Student: An arginine juts from a helix of my target, a DUF3168 domain-containing protein from Pedobacter, amid a site made mostly of loops.

The target sequence is: MSYSSIEIVNVLNQTIANSILMSDAQRPNGSIYKDERPTGSVLEDLVILALSFDREDVQQGVLKLNIYVPNLVFPDRPEDKYLPDTVRMLYLSRLANTALGEGEEIWDPSGKFCFEILMDKIEHNEAREHYVSFDIQFYAIN

My starting nanobody is: DVQLQESGGGLVQAGGSLRLSCAASGSVSSFYNMGWWRQAPGKEREFVARIYKDGATNLADSVKGRFTISIDSAENTLALQMNRLKPEDTAVYYCFAYGEGQYWGQGTQVTVSS

Here is the predicted structure of the unmutated complex.
């Protein structure tokens, strides 16, 4: 009856892939990955992570979407190699918010899955790669 | 390995126009995006305009309606047409390209007098 984390992630993946986030002329130039992107990628990759799930009749939980943006390195400051490209990050944050409902619920074509952005912020990992991070609430109706 | 060379900077009176060009040693059509950033004395380098491989553009709010970014594939150049210039547009303008890496030009001075 309840959906696996893999099934929910696949639905979000398909929802994003079919949205303006990936069809816009200024879309992220990378690919959508589940859990991890390739080591050393210099592209604007999207990564979907499952954070929490329940197994109730109306299943719900939280997914994370990270959109990576390469750090800027200005030639007159080569030691500053971890500078975020905040202009690009802000643009992609707006595009993703538009693609995923502008703060409202969106539904997949089947009408069984609902997604809503809870929050977004700029973060970095231990390698100091920067990304825009979205917490996404989902509901799945069995 | 990519070289970018800006030209077209100079002194202009407020309300005037300038056209900056950026010649690339590699094909301009091979980059994911190209753009212009500027830096005024004592300020951080700031975004001006970006153009993507498919021709879509993004401009800073402060220059929308006054500046136009374009690529001339035949001349293999990136251009920035700057109209209705203001003293606050005074800066060094840097050409930027993103492909296998990030590439920057040396910059060209634009000075807008009142």
């Amino acid at each position: 009856m309840s959906y696996s984390s893999i099934e929910i992630v696949n639905v979000l993946n398909q929802t994003i892939a079919n949205s303006i986030l990936m069809s816009d002329a200024q879309r992220p130039n990378g690919s959508i990955y589940k859990d991890e992107r390739p080591t050393g990628s210099v592209l604007e990759d999207l990564v979907i992570l499952a954070l929490s799930f329940d197994r109730e009749d109306v299943q719900q939980g939280v997914l994370k979407l990270n959109i990576y943006v390469p750090n800027l390195v200005f030639p007159d400051r080569p030691e500053d190699k971890y500078l975020p490209d905040t202009v690009r990050m802000l643009y992609l944050s707006r595009l993703a918010n538009t693609a995923l409902g502008e703060g409202e619920e969106i539904w997949d074509p089947s009408g069984k899955f609902c997604f809503e952005i809870l929050m977004d912020k700029i973060e970095h990992n231990e390698a100091r790669e920067h990304y825009v991070s979205f917490d996404i609430q989902f509901y799945a109706i069995n | 390995d990519v070289q970018l060379q800006e030209s077209g900077g100079g002194l202009v009176q407020a309300g005037g126009s300038l056209r900056l060009s950026c010649a690339a040693s590699g094909s301009v059509s091979s980059f994911y995006n190209m753009g212009w950033w500027r830096q005024a004395p004592g300020k951080e380098r700031e975004f001006v305009a970006r153009i993507y491989k498919d021709g879509a553009t993004n401009l800073a709010d402060s220059v929308k309606g006054r500046f136009t970014i374009s690529i001339d594939s035949a001349e293999n150049t990136l251009a920035l047409q700057m109209n209705r210039l203001k003293p606050e547009d005074t800066a060094v303008y840097y050409c930027f390209a993103y492909g296998e890496g990030q590439y920057w030009g040396q910059g060209t001075q634009v000075t807008v007098s009142s």

Tutor: Every structure and outcome here is a computational prediction, never an assay result. Numbering runs sequentially along each chain, not by an antibody scheme. Substitutions are always in the binder, and the partners they touch belong to the target.

Student: Tyr52 in CDR2 rests against Gln26 and hydrogen-bonds to that arginine, Arg88. Would Tyr52His bind better or worse?

Tutor: Worse; predicted binding drops. No reliable pose emerges, but the smaller, more polar ring may cover those residues less well.

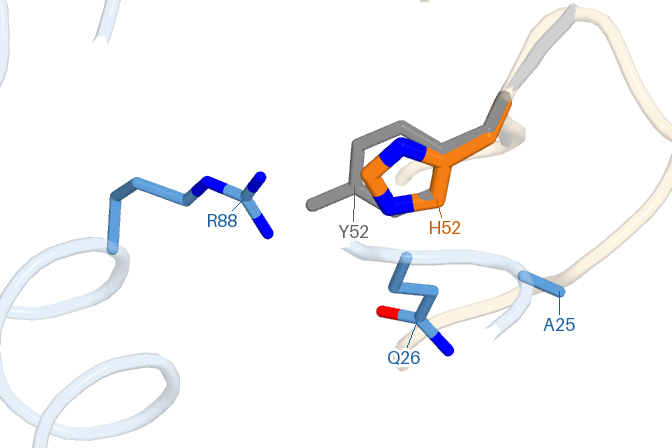
Tyr52His overlaid on the earlier pose, with the old side chain gray, the new one orange and target Ala25, Gln26 and Arg88 blue. These views use one predicted model apiece and draw its polar contacts as dashes; only those that persist from model to model count as bonds in the text.

Student: In CDR2, Ala56 contacts Gln26, Thr57 grazes it, and Asn58 grazes Gln26 and Tyr91. Is Ala56Thr/Thr57Ile/Asn58Arg a poorer binder?

Tutor: Yes, it is predicted to be poorer, and its placement is uncertain. All three side chains grow, so crowding is plausible.

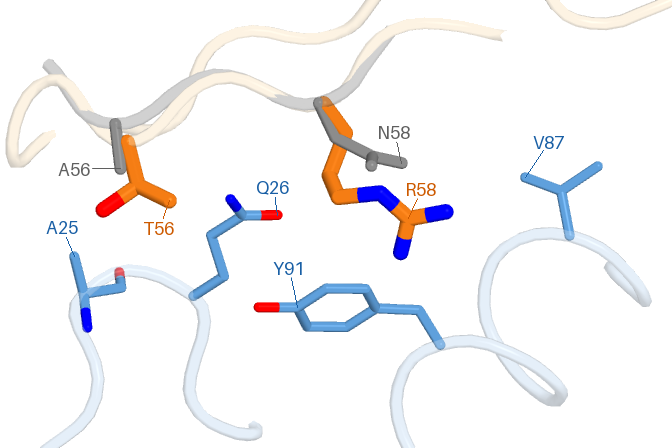
Ala56Thr and Asn58Arg overlaid near target Gln26, Val87 and Tyr91.

Student: CDR1's Tyr32 lies against Asn29 and Leu43, and CDR2's Arg50 salt-bridges Asp85. CDR3's Tyr98 touches Pro70 and hydrogen-bonds to Val42's backbone. Is binding impaired by Tyr32Thr/Arg50Asp/Tyr98Gly?

Tutor: Yes, severely in the prediction, with no dependable pose. Two rings disappear and an acid would face Asp85; any of these could be responsible.

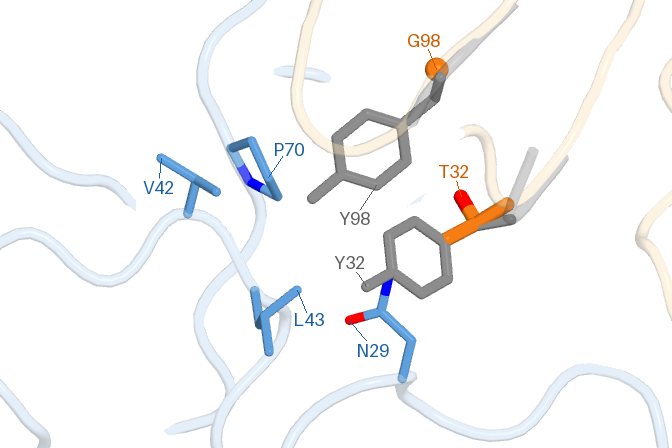
Tyr32Thr and Tyr98Gly overlaid near target Asn29, Val42, Leu43 and Pro70.

Student: CDR3's Gln102 touches Leu72 and hydrogen-bonds to the backbone of Asn71 and Val73. Does Gln102Ile favour or disfavour binding?

Tutor: It disfavours predicted binding. The pose is doubtful, but isoleucine's side chain cannot form hydrogen bonds, which probably matters against exposed backbone.

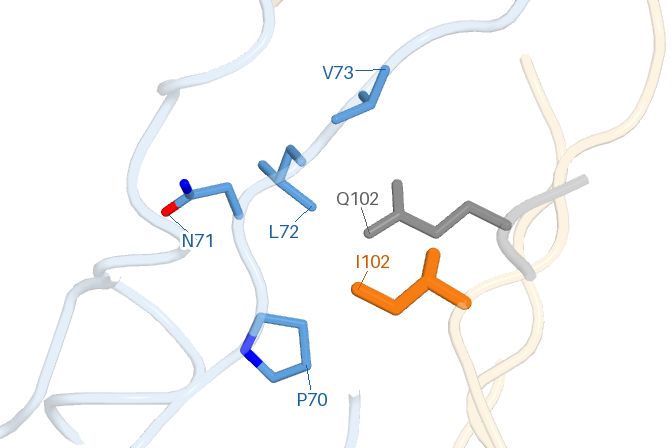
Gln102Ile beside target Asn71, Leu72 and Val73.

Student: Does Arg50Gly/Tyr52Glu/Tyr98Asn leave binding unchanged? Those positions meet Asp85, Gln26 and Arg88, and Val42 and Pro70, respectively.

Tutor: No, computed binding goes far down, without a trustworthy pose. Losing a salt bridge and two rings together leaves the cause unresolved.

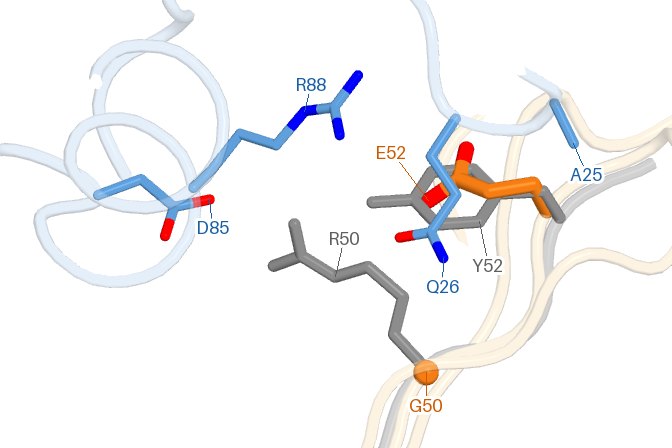
Tyr52Glu and Arg50Gly overlaid near target Gln26, Asp85 and Arg88.

Student: CDR2's Asp54 touches Ala25, while Tyr52 and Thr57 adjoin Gln26. Is binding worse or better with Tyr52Thr/Asp54Leu/Thr57Leu?

Tutor: Worse, by prediction, and the model cannot place it securely. Removing the ring at 52 may contribute, though the leucines could too.

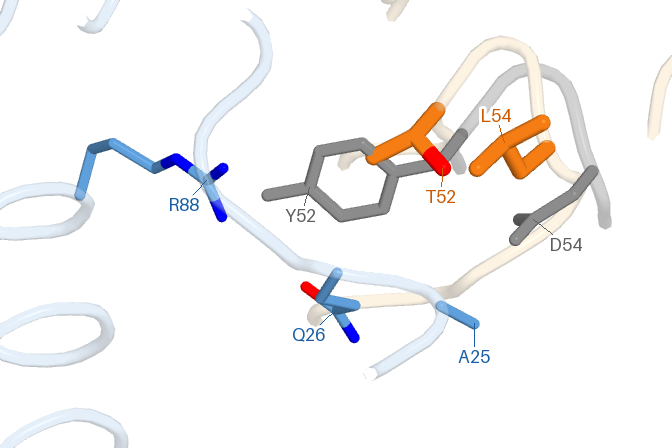
Tyr52Thr and Asp54Leu beside target Ala25, Gln26 and Arg88.

Student: Would Tyr52Glu alone be worth ordering, with an acid replacing the ring against Gln26 and Arg88?

Tutor: Predicted binding drops sharply, leaving no convincing pose. Glutamate might pair with arginine, but this spot apparently prefers a flat surface to pack against. The starting design remains the running best.

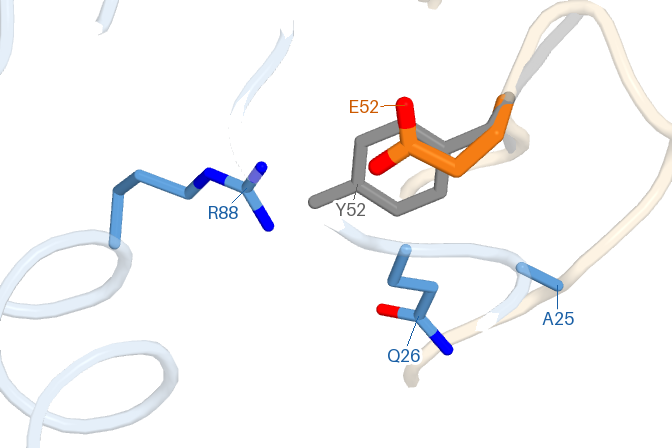
Tyr52Glu overlaid near target Ala25, Gln26 and Arg88.

Student: Tyr52 hydrogen-bonds to Arg88, whereas CDR3's Phe96 and Gly101 make no lasting contact. Is Tyr52Phe/Phe96Tyr/Gly101Ala a poorer binder?

Tutor: No, it is a much better predicted binder and becomes the running best. Phe52 keeps the packing without the hydrogen bond, Tyr96 brushes Leu72, and Ala101 has no steady partner. Tyr98 gains a hydrogen bond to Asn29, while framework Trp37 releases Leu72 and Phe74. The hydroxyl at 52 seems dispensable, but no single substitution can take the credit.

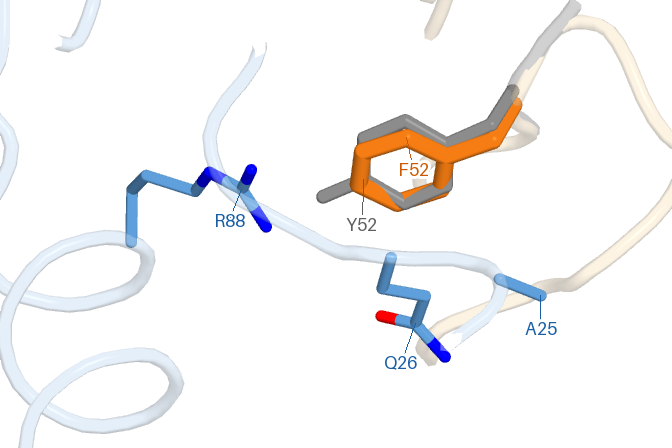
Tyr52Phe beside target Ala25, Gln26 and Arg88.

Student: Now Phe52 covers Gln26 and Arg88, Asp54 touches Ala25, and Tyr98 engages Asn29, Val42 and Pro70. Is binding impaired by Phe52Tyr/Asp54Asn/Tyr98Asp?

Tutor: Yes, heavily in the model, with no settled pose. Tyrosine at 52 was accommodated earlier, so I suspect Asp98, which is short and would sit near the target's acidic Glu44.

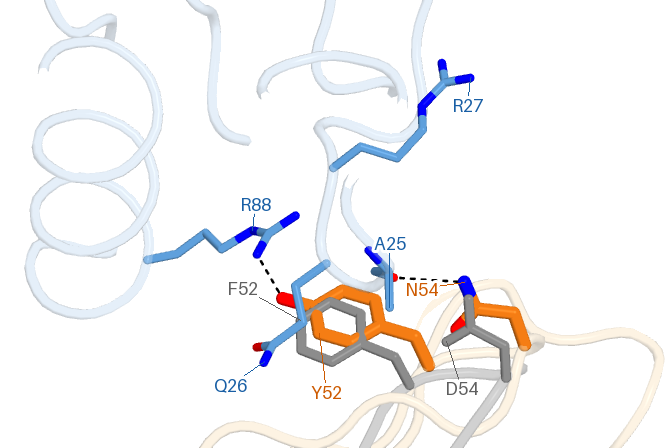
Phe52Tyr and Asp54Asn beside target Ala25, Gln26, Arg27 and Arg88.

Student: Arg50 pairs with Asp85, Phe52 covers Gln26 and Arg88, and Asp54 meets Ala25. Does Arg50His/Phe52Val/Asp54Ser favour binding?

Tutor: It strongly disfavours it in the prediction, and no pose is credible. Shortening all three probably sacrifices both charge pairing and packing.

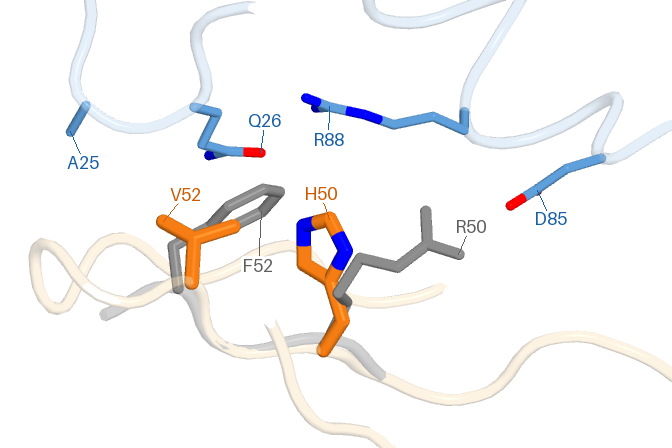
Phe52Val and Arg50His overlaid near target Gln26, Asp85 and Arg88.

Student: CDR1's Asn33 has no steady partner. Does Asn33Ser leave binding unchanged?

Tutor: No, predicted binding goes up, so we keep it. Ser33 has no steady partner either. However, Tyr32 trades Leu43 for a hydrogen bond to Arg27's backbone, and Tyr98 settles against Asn29 and the target's Glu44. The effect looks indirect, perhaps through loop shape.

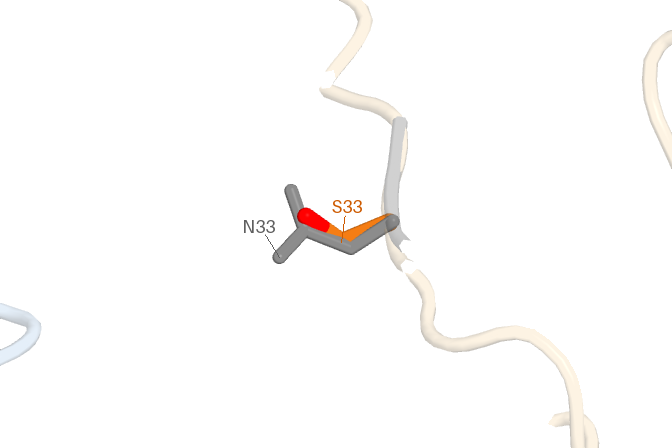
Asn33Ser, with no target residue near enough to draw.

Student: Ala56 sits against Gln26. Is binding worse or better with Ala56Gly?

Tutor: Better, as modelled, and this becomes the running best. Gly56 only skims Ala25 and Gln26, but Asp54 gains a salt bridge to Arg27. Glycine may let CDR2 turn so that the acid reaches its partner.

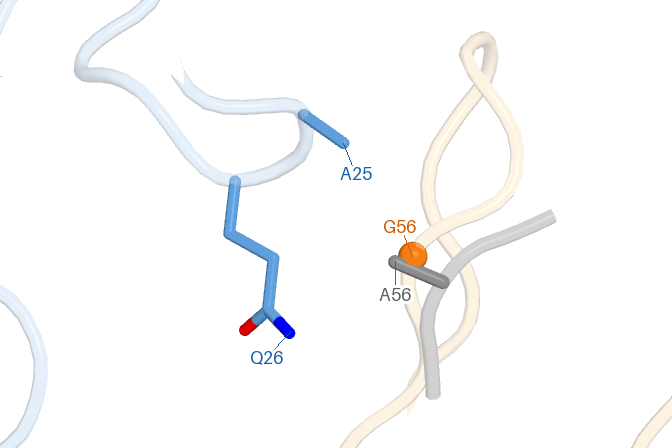
Ala56Gly beside target Ala25 and Gln26.

Student: Tyr32 meets Asn29 and Arg27's backbone, Asp54 meets Ala25 and Arg27, and Thr57's backbone hydrogen-bonds to Gln26. Should I order Tyr32Trp/Asp54Glu/Thr57His over the running best?

Tutor: Predicted binding improves, and all three carry forward. Trp32 keeps its predecessor's contacts and adds packing against Arg27, Glu54 retains the salt bridge, and His57 merely grazes Gln26. The binder's framework Glu44 also pairs with Arg77. The broader ring may help, though its contribution isn't isolated.

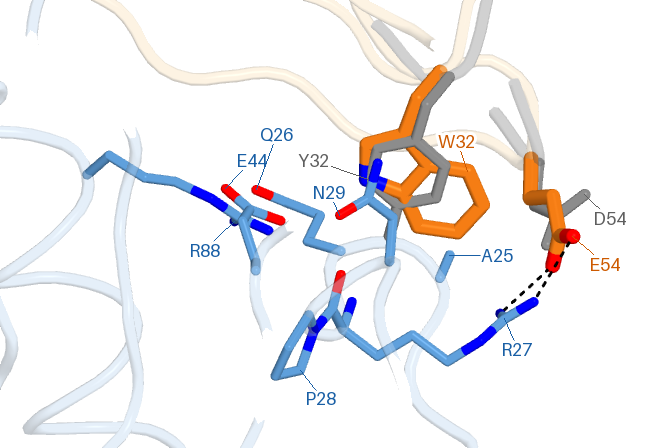
Tyr32Trp and Asp54Glu beside target Ala25, Arg27 and Asn29.

Student: Arg50 bridges to Asp85 but sits near the like charge of Arg88. Is Arg50Tyr a poorer binder?

Tutor: Yes, far poorer by prediction. Tyr50 only brushes Gln26, Val87, Arg88 and Tyr91, and the binder's Asn58 and Tyr98 lose hydrogen bonds to Gln26 and Asn29. The salt bridge apparently outweighs any repulsion, consistent with every replacement of Arg50 so far.

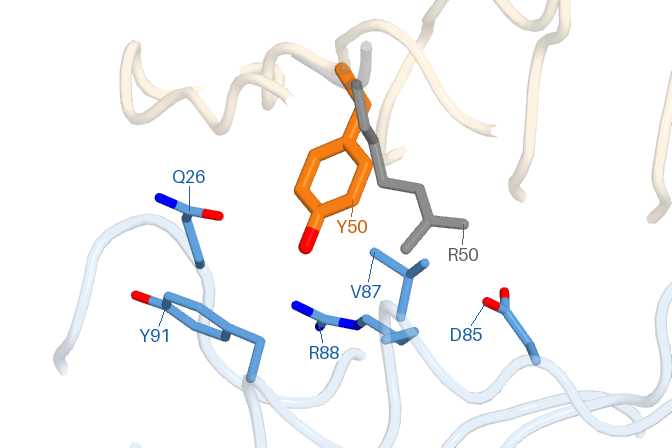
Arg50Tyr beside target Asp85, Val87, Arg88 and Tyr91.

Student: Tyr98 hydrogen-bonds to Asn29 and Val42's backbone, and contacts the target's Glu44 and Pro70. Is binding impaired by Tyr98Trp?

Tutor: Yes, the model finds it impaired. Trp98 still touches Glu44 and Pro70 but loses both hydrogen bonds, and Trp32 loses its bond to Arg27. This position seems to need tyrosine's hydroxyl as well as a ring.

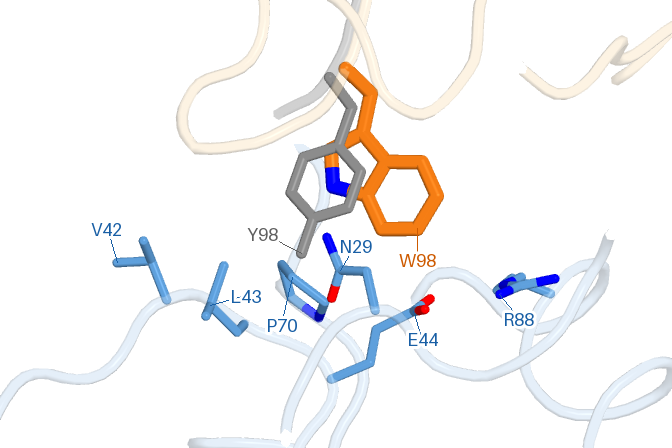
Tyr98Trp beside target Asn29, Val42, Glu44 and Pro70.

Student: Trp32 lies on Arg27 and Asn29, Gly56 skims Gln26, and Asn58 hydrogen-bonds to Gln26. Does Trp32Asp/Gly56Tyr/Asn58Ser favour or disfavour binding?

Tutor: It is predicted to disfavour binding greatly, with no reliable pose. Lost packing at 32 and bulk at 56 are both plausible causes.

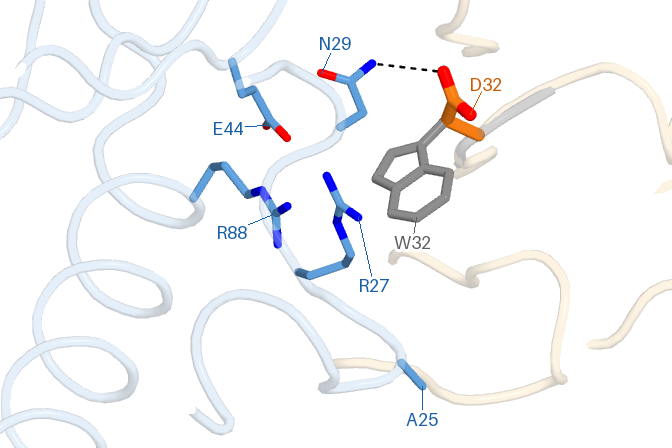
Trp32Asp beside target Ala25, Arg27 and Asn29.

Student: Trp32 and Glu54 both hold Arg27, and Phe52 covers Gln26 and Arg88. Does Trp32Phe/Phe52Trp/Glu54Ala leave binding unchanged?

Tutor: No, computed binding falls steeply. Trp52 keeps the same partners, but Phe32 touches only Asn29 and Ala54 only Ala25. Releasing Arg27 from both positions is a likely cause, though the larger ring at 52 could contribute.

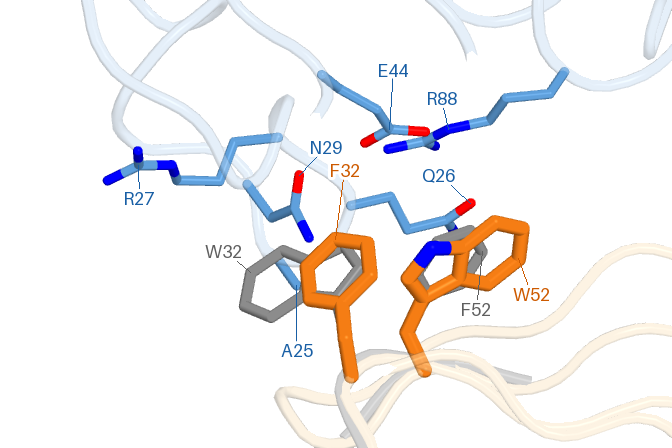
Trp32Phe and Phe52Trp beside target Gln26, Arg27, Asn29 and Arg88.

Student: Which design comes out best overall?

Tutor: The one carrying Tyr32Trp/Asn33Ser/Tyr52Phe/Asp54Glu/Ala56Gly/Thr57His/Phe96Tyr/Gly101Ala. It is predicted to bind far better than the start, with a confidently modelled interface.

Its sequence is: DVQLQESGGGLVQAGGSLRLSCAASGSVSSFWSMGWWRQAPGKEREFVARIFKEGGHNLADSVKGRFTISIDSAENTLALQMNRLKPEDTAVYYCYAYGEAQYWGQGTQVTVSS

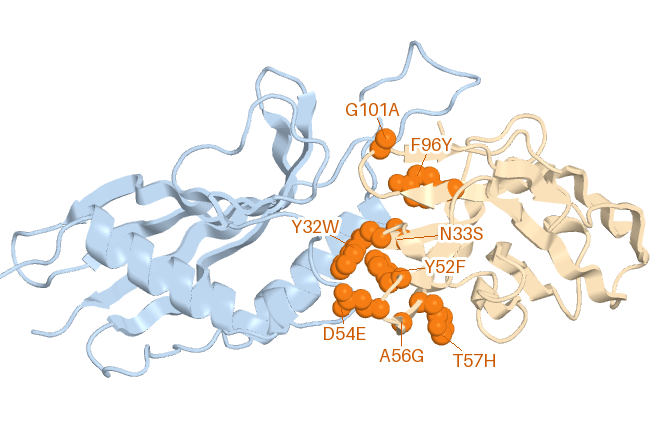
The final complex, with the target pale blue, the binder pale orange and side chains that differ from the start as orange spheres.

Student: What does this target want from a binder?

Tutor: The predictions favour arginine at binder position 50 for Asp85, and phenylalanine at 52 over Gln26 and Arg88. Arg27 suits an acid at 54 and a hydrogen-bonding ring at 32. Tyrosine at 98 and glutamine at 102 satisfy exposed target backbone, while serine at 33 and glycine at 56 seem to help their neighbours settle.

The binder's framework contacts, never varied here, complete the interface: Trp37, Phe47 and Trp104 cover Leu72, Val87 and Phe74, while Glu44 and Arg45 pair with Arg77 and Asp76.

The predictions argue against removing the charge at 50, putting small or acidic residues at 52, trading away the hydrogen bonds at 98 and 102, and, more tentatively, adding bulk at 56.